Scientist: What surface of the target does this nanobody cover?

Colleague: The target is a DUF3090 domain-containing protein from the Terrabacteria group. The binder covers an exposed strand, the helix beside it, and neighbouring strands and loops, a surface that mixes hydrophobic side chains with several glutamates. Structures and outcomes here are all computed, with each effect judged from a predicted interface and nothing measured in a lab.

Scientist: The target sequence is: MPTIVHGFDWPDRLVVGTIGRPGERSFYLQARDGRRVVSVALEKEQSAVLAEKLDELLDEVATVEDNRFSVPPTVPRELYDVEPLDQPVEAEFRAGALSLGFDPATAQVVIEAYPIDDEVEILAEEEDVDGEVEAVVEIPEPAELLQVKIPVGTARAFVERTREVVAAGRPPGSL

The starting nanobody is: QVQLVESGGGLVQPGRSLRLSCAASGYIISFANTAWYRQAPGKQRELVASILWDGITIYADSVKGRFTISRDNGKNTVYLQMNSLKPEDTAVYYCNVGYKSYWGQGTQVTVSS

Here is the predicted structure of the unmutated complex.
């Protein structure tokens, strides 16, 4: 079965946002390019880890050849996106695994989200013998995935905004 | 440019071990899903093992318990330790980073008496 790739190369918008009340928030990673909008459901913890790991990736990229890719040291304010999620929010899938990379030919961060898969995700959880019991993999190609490519400045702004969204639910001023 | 260079293949007898390496340059693999695939003559390329961005490992059933994937972020390299090799493990082994985005040229593993 062919995999559906929801691909965005330098989308108009990439944001983590929430729907719902404090304590009942549903998190989404949303990409928009023109009228095409794709939303992927995340857990709060996945959103926090995404921001953390992306920030670490950007710091690594900044060390390459004296920052030859011009990773900004601070958030470019013009790229900072505080708008709510585009409506309606209908998740294409719930994320299981994420992947981060950097393409030096284009100086873009690559973010991928893969669906949670009962046959893989369940079997990857572990028994405890100083090692992990590996999943029994009967395959798969995923049915679909999200792949988004963004410039390093956009990635810095995305990290900061995602941290704010994860921190939201505290008194005003919390990030 | 992105380059993935596999090494460590060769001709070995059944029951022996090999360690494959995939050195990445121009692409930081620390947080990428990375995988080893293999292709035997006349067959489709199949997943052997993958290591996800969070360190979870996944193995094909045919290699589970014998092969171990690992990643050294300091060397920007992913490894496949192959123990208890069998003739059916004979194939060209390919490194992949990202969802089928970047591939190495492959390294031949031949397990034969």

Numbering runs sequentially along each chain, with no antibody scheme. Each step mutates the binder and is compared with the reference, the best design so far. What happens with S30F, in CDR1?

Colleague: Ser30 hydrogen-bonds to the target's Glu60. Phenylalanine brings a predicted loss, and the variant has no reliable pose. A rigid, nonpolar ring probably suits this spot beside a carboxylate poorly.

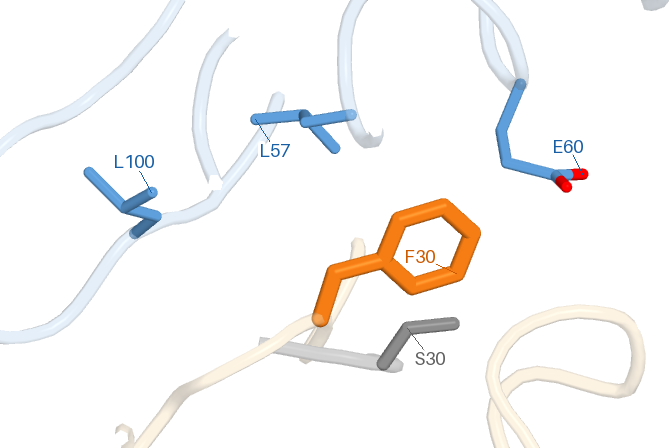
S30F near the target's Leu57, Glu60 and Leu100, with the old side chain gray, the new one orange and target residues blue. Here and below, any dashes link polar atoms that lie close in one sampled model; the text counts only contacts that most of the models share.

Scientist: What about Y102V, in CDR3?

Colleague: Tyr102 only grazes the target's Asp103. The variant is predicted to bind more weakly and cannot be placed with confidence. So light a contact doesn't explain that, though the ring may help support the binder's own loop.

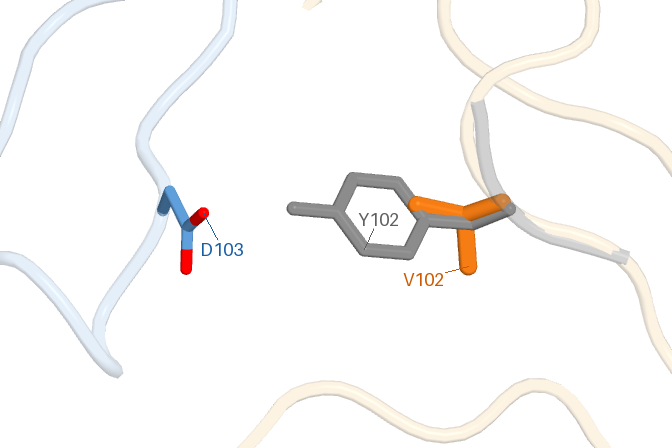
Y102V laid onto the reference pose, beside the target's Asp103.

Scientist: Suppose we take S30R, again replacing the serine that bonds to the target's Glu60?

Colleague: Predicted binding is essentially unchanged, so the reference stays. Arg30 hardly reaches Glu60 and forms no salt bridge. The pose shifts: the binder's Ile58 picks up the target's Ile139, while its Trp53 loses Leu50 and its Tyr99 loses Tyr114. The serine's hydrogen bond seems dispensable, and a flexible polar chain may be easier to accommodate than phenylalanine.

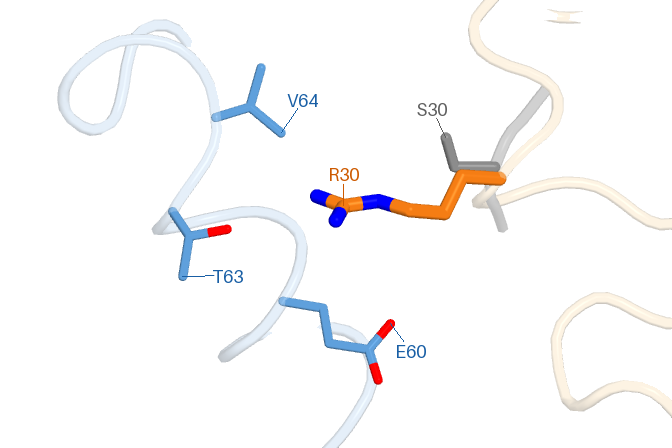
S30R with the old binder laid onto the new pose, near the target's Glu60, Thr63 and Val64.

Scientist: How does Y99Q fare in CDR3?

Colleague: Tyr99 hydrogen-bonds to the target's Thr3 and Glu141 and lies against Tyr114, Pro142 and Leu145. This step gives a predicted loss, with no dependable pose. Glutamine can still make hydrogen bonds, so the missing aromatic surface is the likelier cause.

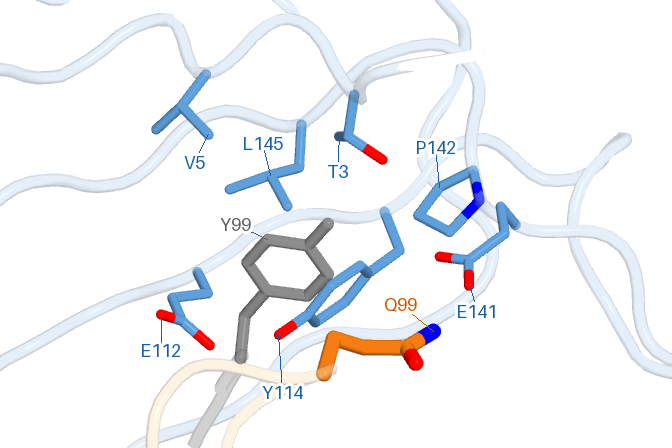
Y99Q among target residues including Thr3, Tyr114, Glu141, Pro142 and Leu145.

Scientist: And G26I, in CDR1?

Colleague: Gly26 just brushes the target's Pro104. With isoleucine, the nanobody is predicted to bind more weakly, and its placement becomes uncertain. Glycine allows backbone angles that a branched residue resists, so the loop may need that freedom.

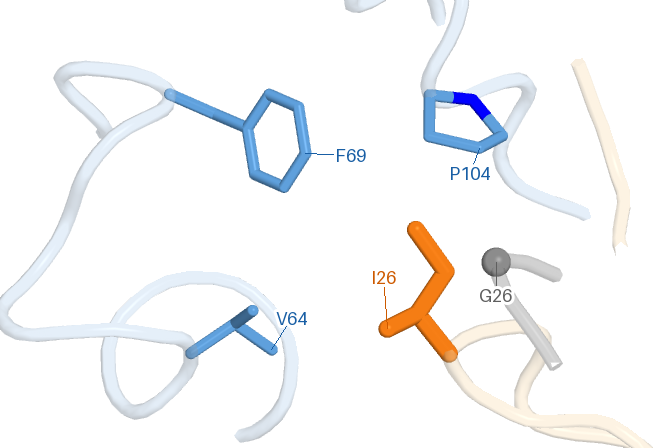
G26I near the target's Val64, Phe69 and Pro104.

Scientist: What does Y27T do next door?

Colleague: Tyr27 rests on Gly101 and Phe102 in the target's exposed strand. The result is a predicted loss, and no convincing pose emerges. A glycine leaves the strand's surface open for a flat ring to cover, and threonine is probably too small for the job.

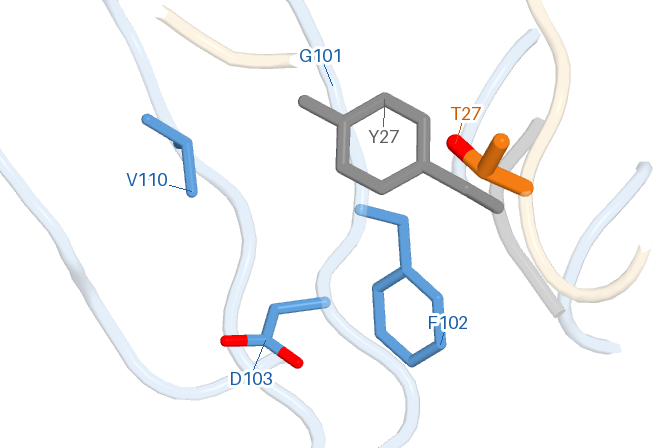
Y27T beside the target's Gly101, Phe102, Asp103 and Val110.

Scientist: What comes of I56S, in CDR2?

Colleague: Ile56 makes only glancing contact with the target's Ala124. Serine gives a predicted gain, and this design becomes the reference. Ser56 has no persistent target contact, but the pose moves, bringing the binder's Tyr99 against the target's Val5 and breaking the bond from its Ser30 to Glu60. Shedding a poorly buried hydrophobic group may let the binder settle differently, though the contacts offer no clear explanation.

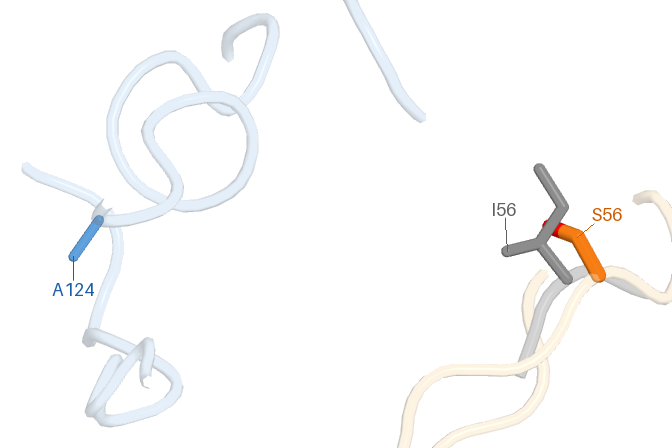
I56S beside the target's Ala124.

Scientist: With Ser56 in place, how does T34M go?

Colleague: Thr34, in CDR1, has no lasting contact with the target. The variant is predicted to bind more tightly, so the mutation is carried forward. Met34 makes no steady contact either, but the binder's Ser30 regains its hydrogen bond to the target's Glu60. This position usually faces a nanobody's core, so methionine may support the loop from behind.

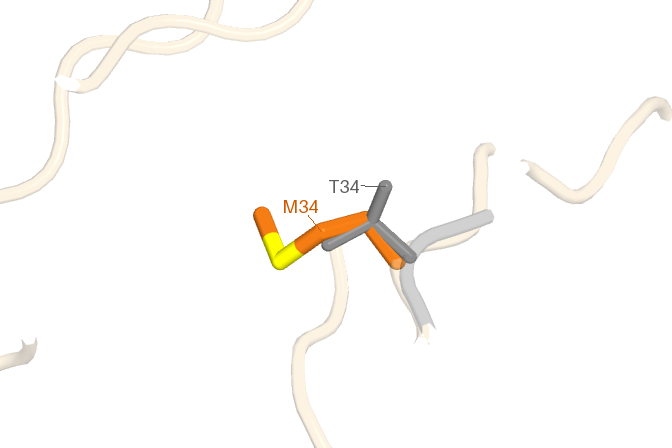
T34M, with no target residue close enough to be drawn.

Scientist: What about G98L, in CDR3?

Colleague: Gly98 lightly touches the target's Glu112 and Tyr114. Leucine produces a predicted gain and joins the reference. It packs against the target's Ile139, and the pose shifts. The binder's Tyr27 gains the target's Val110, and its Ile28 now packs and makes a backbone hydrogen bond with Phe102. In exchange, Ile28 leaves Glu60 and Val61, and the binder's Val2 leaves Pro104. The new hydrophobic contact and closer strand pairing probably outweigh those losses.

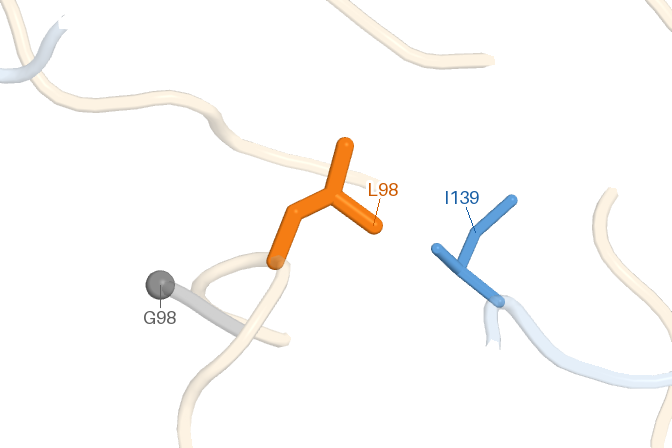
G98L with the old binder laid onto the new pose, beside the target's Ile139.

Scientist: How does W53D turn out, in CDR2?

Colleague: Trp53 sits between the target's helix and strand, against Val49, Leu50, Lys53, Ala97, Leu98 and Leu100. The predicted loss is large, and no trustworthy pose remains. Even with the target's Lys53 nearby, a small charged group seems unable to replace a broad ring on this mostly hydrophobic patch.

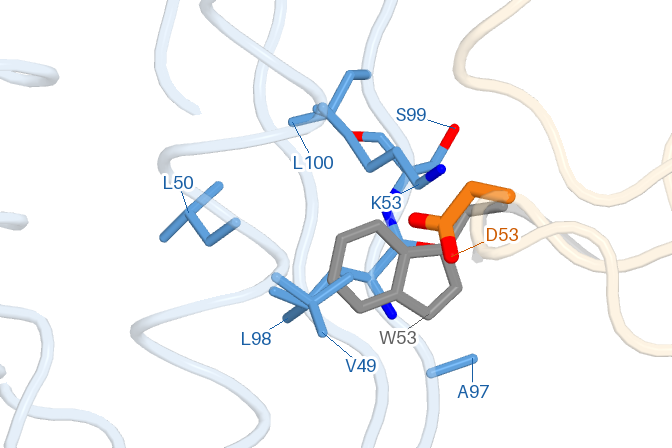
W53D laid onto the reference pose, among target residues including Val49, Leu50, Lys53, Leu98 and Leu100.

Scientist: And K100R, in CDR3?

Colleague: In the current reference, Lys100 forms a salt bridge with the target's Glu112. The arginine variant is predicted to bind more tightly and takes over as the reference. Arg100 keeps the bridge and also lies against the target's Leu145. Its longer chain and flat guanidinium group probably add packing while preserving the charge pair.

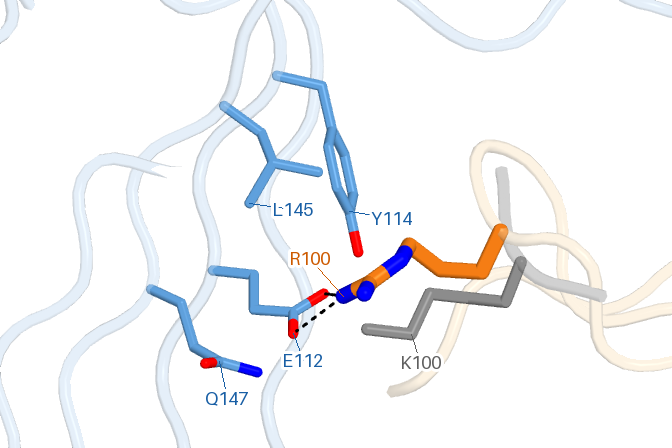
K100R near the target's Glu112, Tyr114, Leu145 and Gln147.

Scientist: What happens with L52D, in CDR2?

Colleague: Leu52 has no consistent contact with the target. The mutation brings a large predicted loss. Asp52 has no consistent contact either, so direct contacts don't account for it. The new charge might be repelled by the target's nearby Glu119, or it might disturb the loop that carries the binder's Trp53.

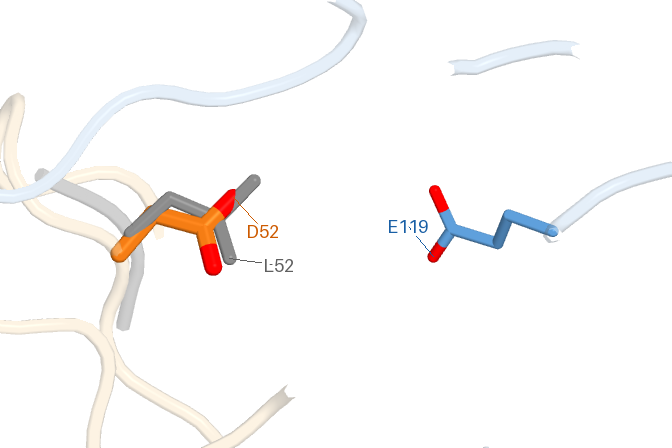
L52D near the target's Glu119.

Scientist: How about Y99D?

Colleague: The binder's Tyr99 now nestles against the target's Ala97, Tyr114, Ile139 and Pro142. With aspartate, the design is predicted to bind far more weakly, and its pose is unresolved. As with glutamine, the ring's packing is presumably missed, and a negative charge in an acidic neighbourhood may add to the cost.

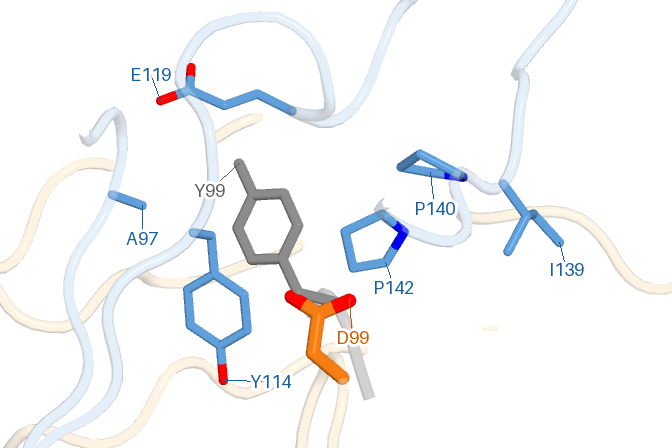
Y99D among target residues including Ala97, Tyr114, Glu119, Ile139 and Pro142.

Scientist: What does F31P do in CDR1?

Colleague: Phe31 packs against the target's Lys53, Glu56, Leu57 and Leu100, and its backbone hydrogen-bonds to that of Leu100. Proline causes a large predicted loss. It retains the backbone bond and touches Lys53 and Leu100, but no longer reaches Glu56 or Leu57. The binder's Ser30 also loses its bond to Glu60, and its Trp53 comes off Leu100. The aromatic ring probably fills the space against the helix and helps position its neighbours, while proline may also strain the loop.

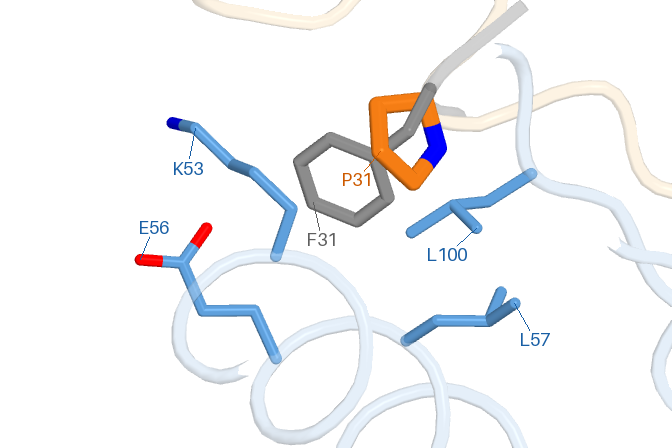
F31P beside the target's Lys53, Glu56, Leu57 and Leu100.

Scientist: And N33D, in the same loop?

Colleague: Asn33 hydrogen-bonds to the backbone of the target's Leu98. The variant is predicted to bind much more weakly, with no credible pose. The two side chains are nearly the same shape, but aspartate lacks the amide that donates hydrogen bonds. If the partner is a backbone carbonyl, the mutation would swap a bond for a partly buried, repelling charge.

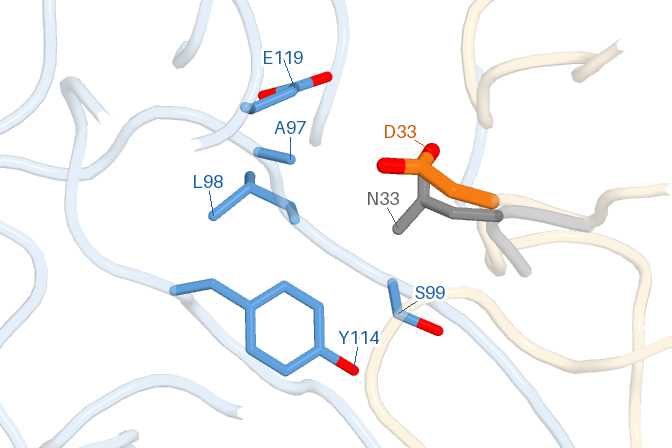
N33D laid onto the reference pose, near target residues including Ala97, Leu98 and Ser99.

Scientist: What is the outcome of Y99R, replacing the tyrosine that meets the target's Ala97, Tyr114, Ile139 and Pro142?

Colleague: It is a large predicted loss. Arg99 forms a salt bridge with the target's Asp117, bonds to the backbone of Pro140, and still packs on Ile139 and Pro142. However, it gives up Ala97 and Tyr114, and the binder's Arg100 loses Leu145. Neutral, negative and positive replacements all fall short in the predictions, which suggests that the ring's fit matters more than added polar bonds.

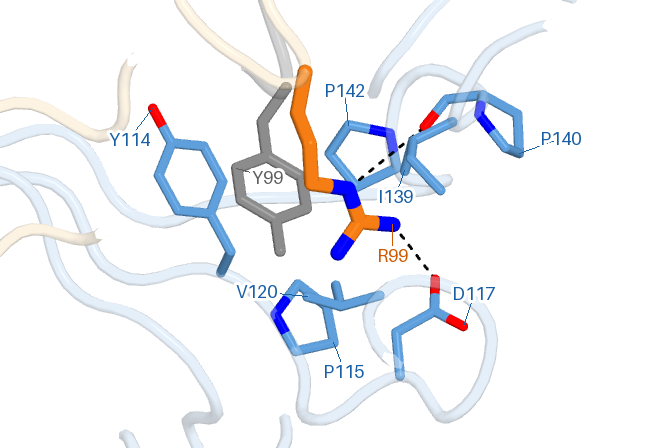
Y99R among target residues including Tyr114, Asp117, Ile139, Pro140 and Pro142.

Scientist: Which design comes out best overall?

Colleague: The one carrying T34M+I56S+G98L+K100R, a large predicted gain over the start, with a confidently modelled interface. Its sequence is: QVQLVESGGGLVQPGRSLRLSCAASGYIISFANMAWYRQAPGKQRELVASILWDGSTIYADSVKGRFTISRDNGKNTVYLQMNSLKPEDTAVYYCNVLYRSYWGQGTQVTVSS

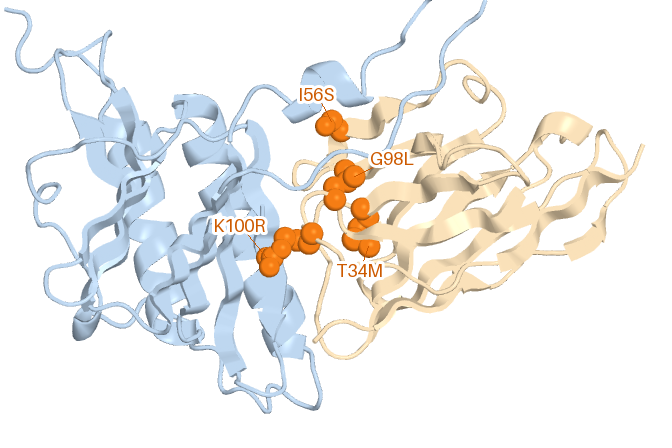
The whole final complex, with the target pale blue, the binder pale orange and side chains that differ from the start as orange spheres.

Scientist: So what does this target want from a binder?

Colleague: The predictions favor aromatic side chains at the main packing sites: the binder's Tyr27 over the target's Gly101 and Phe102, Phe31 and Trp53 between helix and strand, and Tyr99 against Tyr114 and Pro142. The target's exposed strand takes backbone hydrogen bonds from the binder's Ile28 and Phe31, and a side-chain bond from the neutral amide of Asn33. In CDR3, a hydrophobic Leu98 suits the target's Ile139, and Arg100 suits Glu112 and Leu145. The binder's framework also meets the target, with Tyr37, Arg45 and Trp103 around Glu138, though no step tests those contacts.

Away from the main contacts, the predictions favor serine at binder position 56 and methionine at 34, along with keeping Gly26, Leu52 and Tyr102. Position 30 accepts serine or arginine more readily than phenylalanine. They argue against aspartate at 33, 52, 53 or 99, against proline at 31, and against trading a well-seated aromatic ring for a polar side chain, even one that makes a new salt bridge.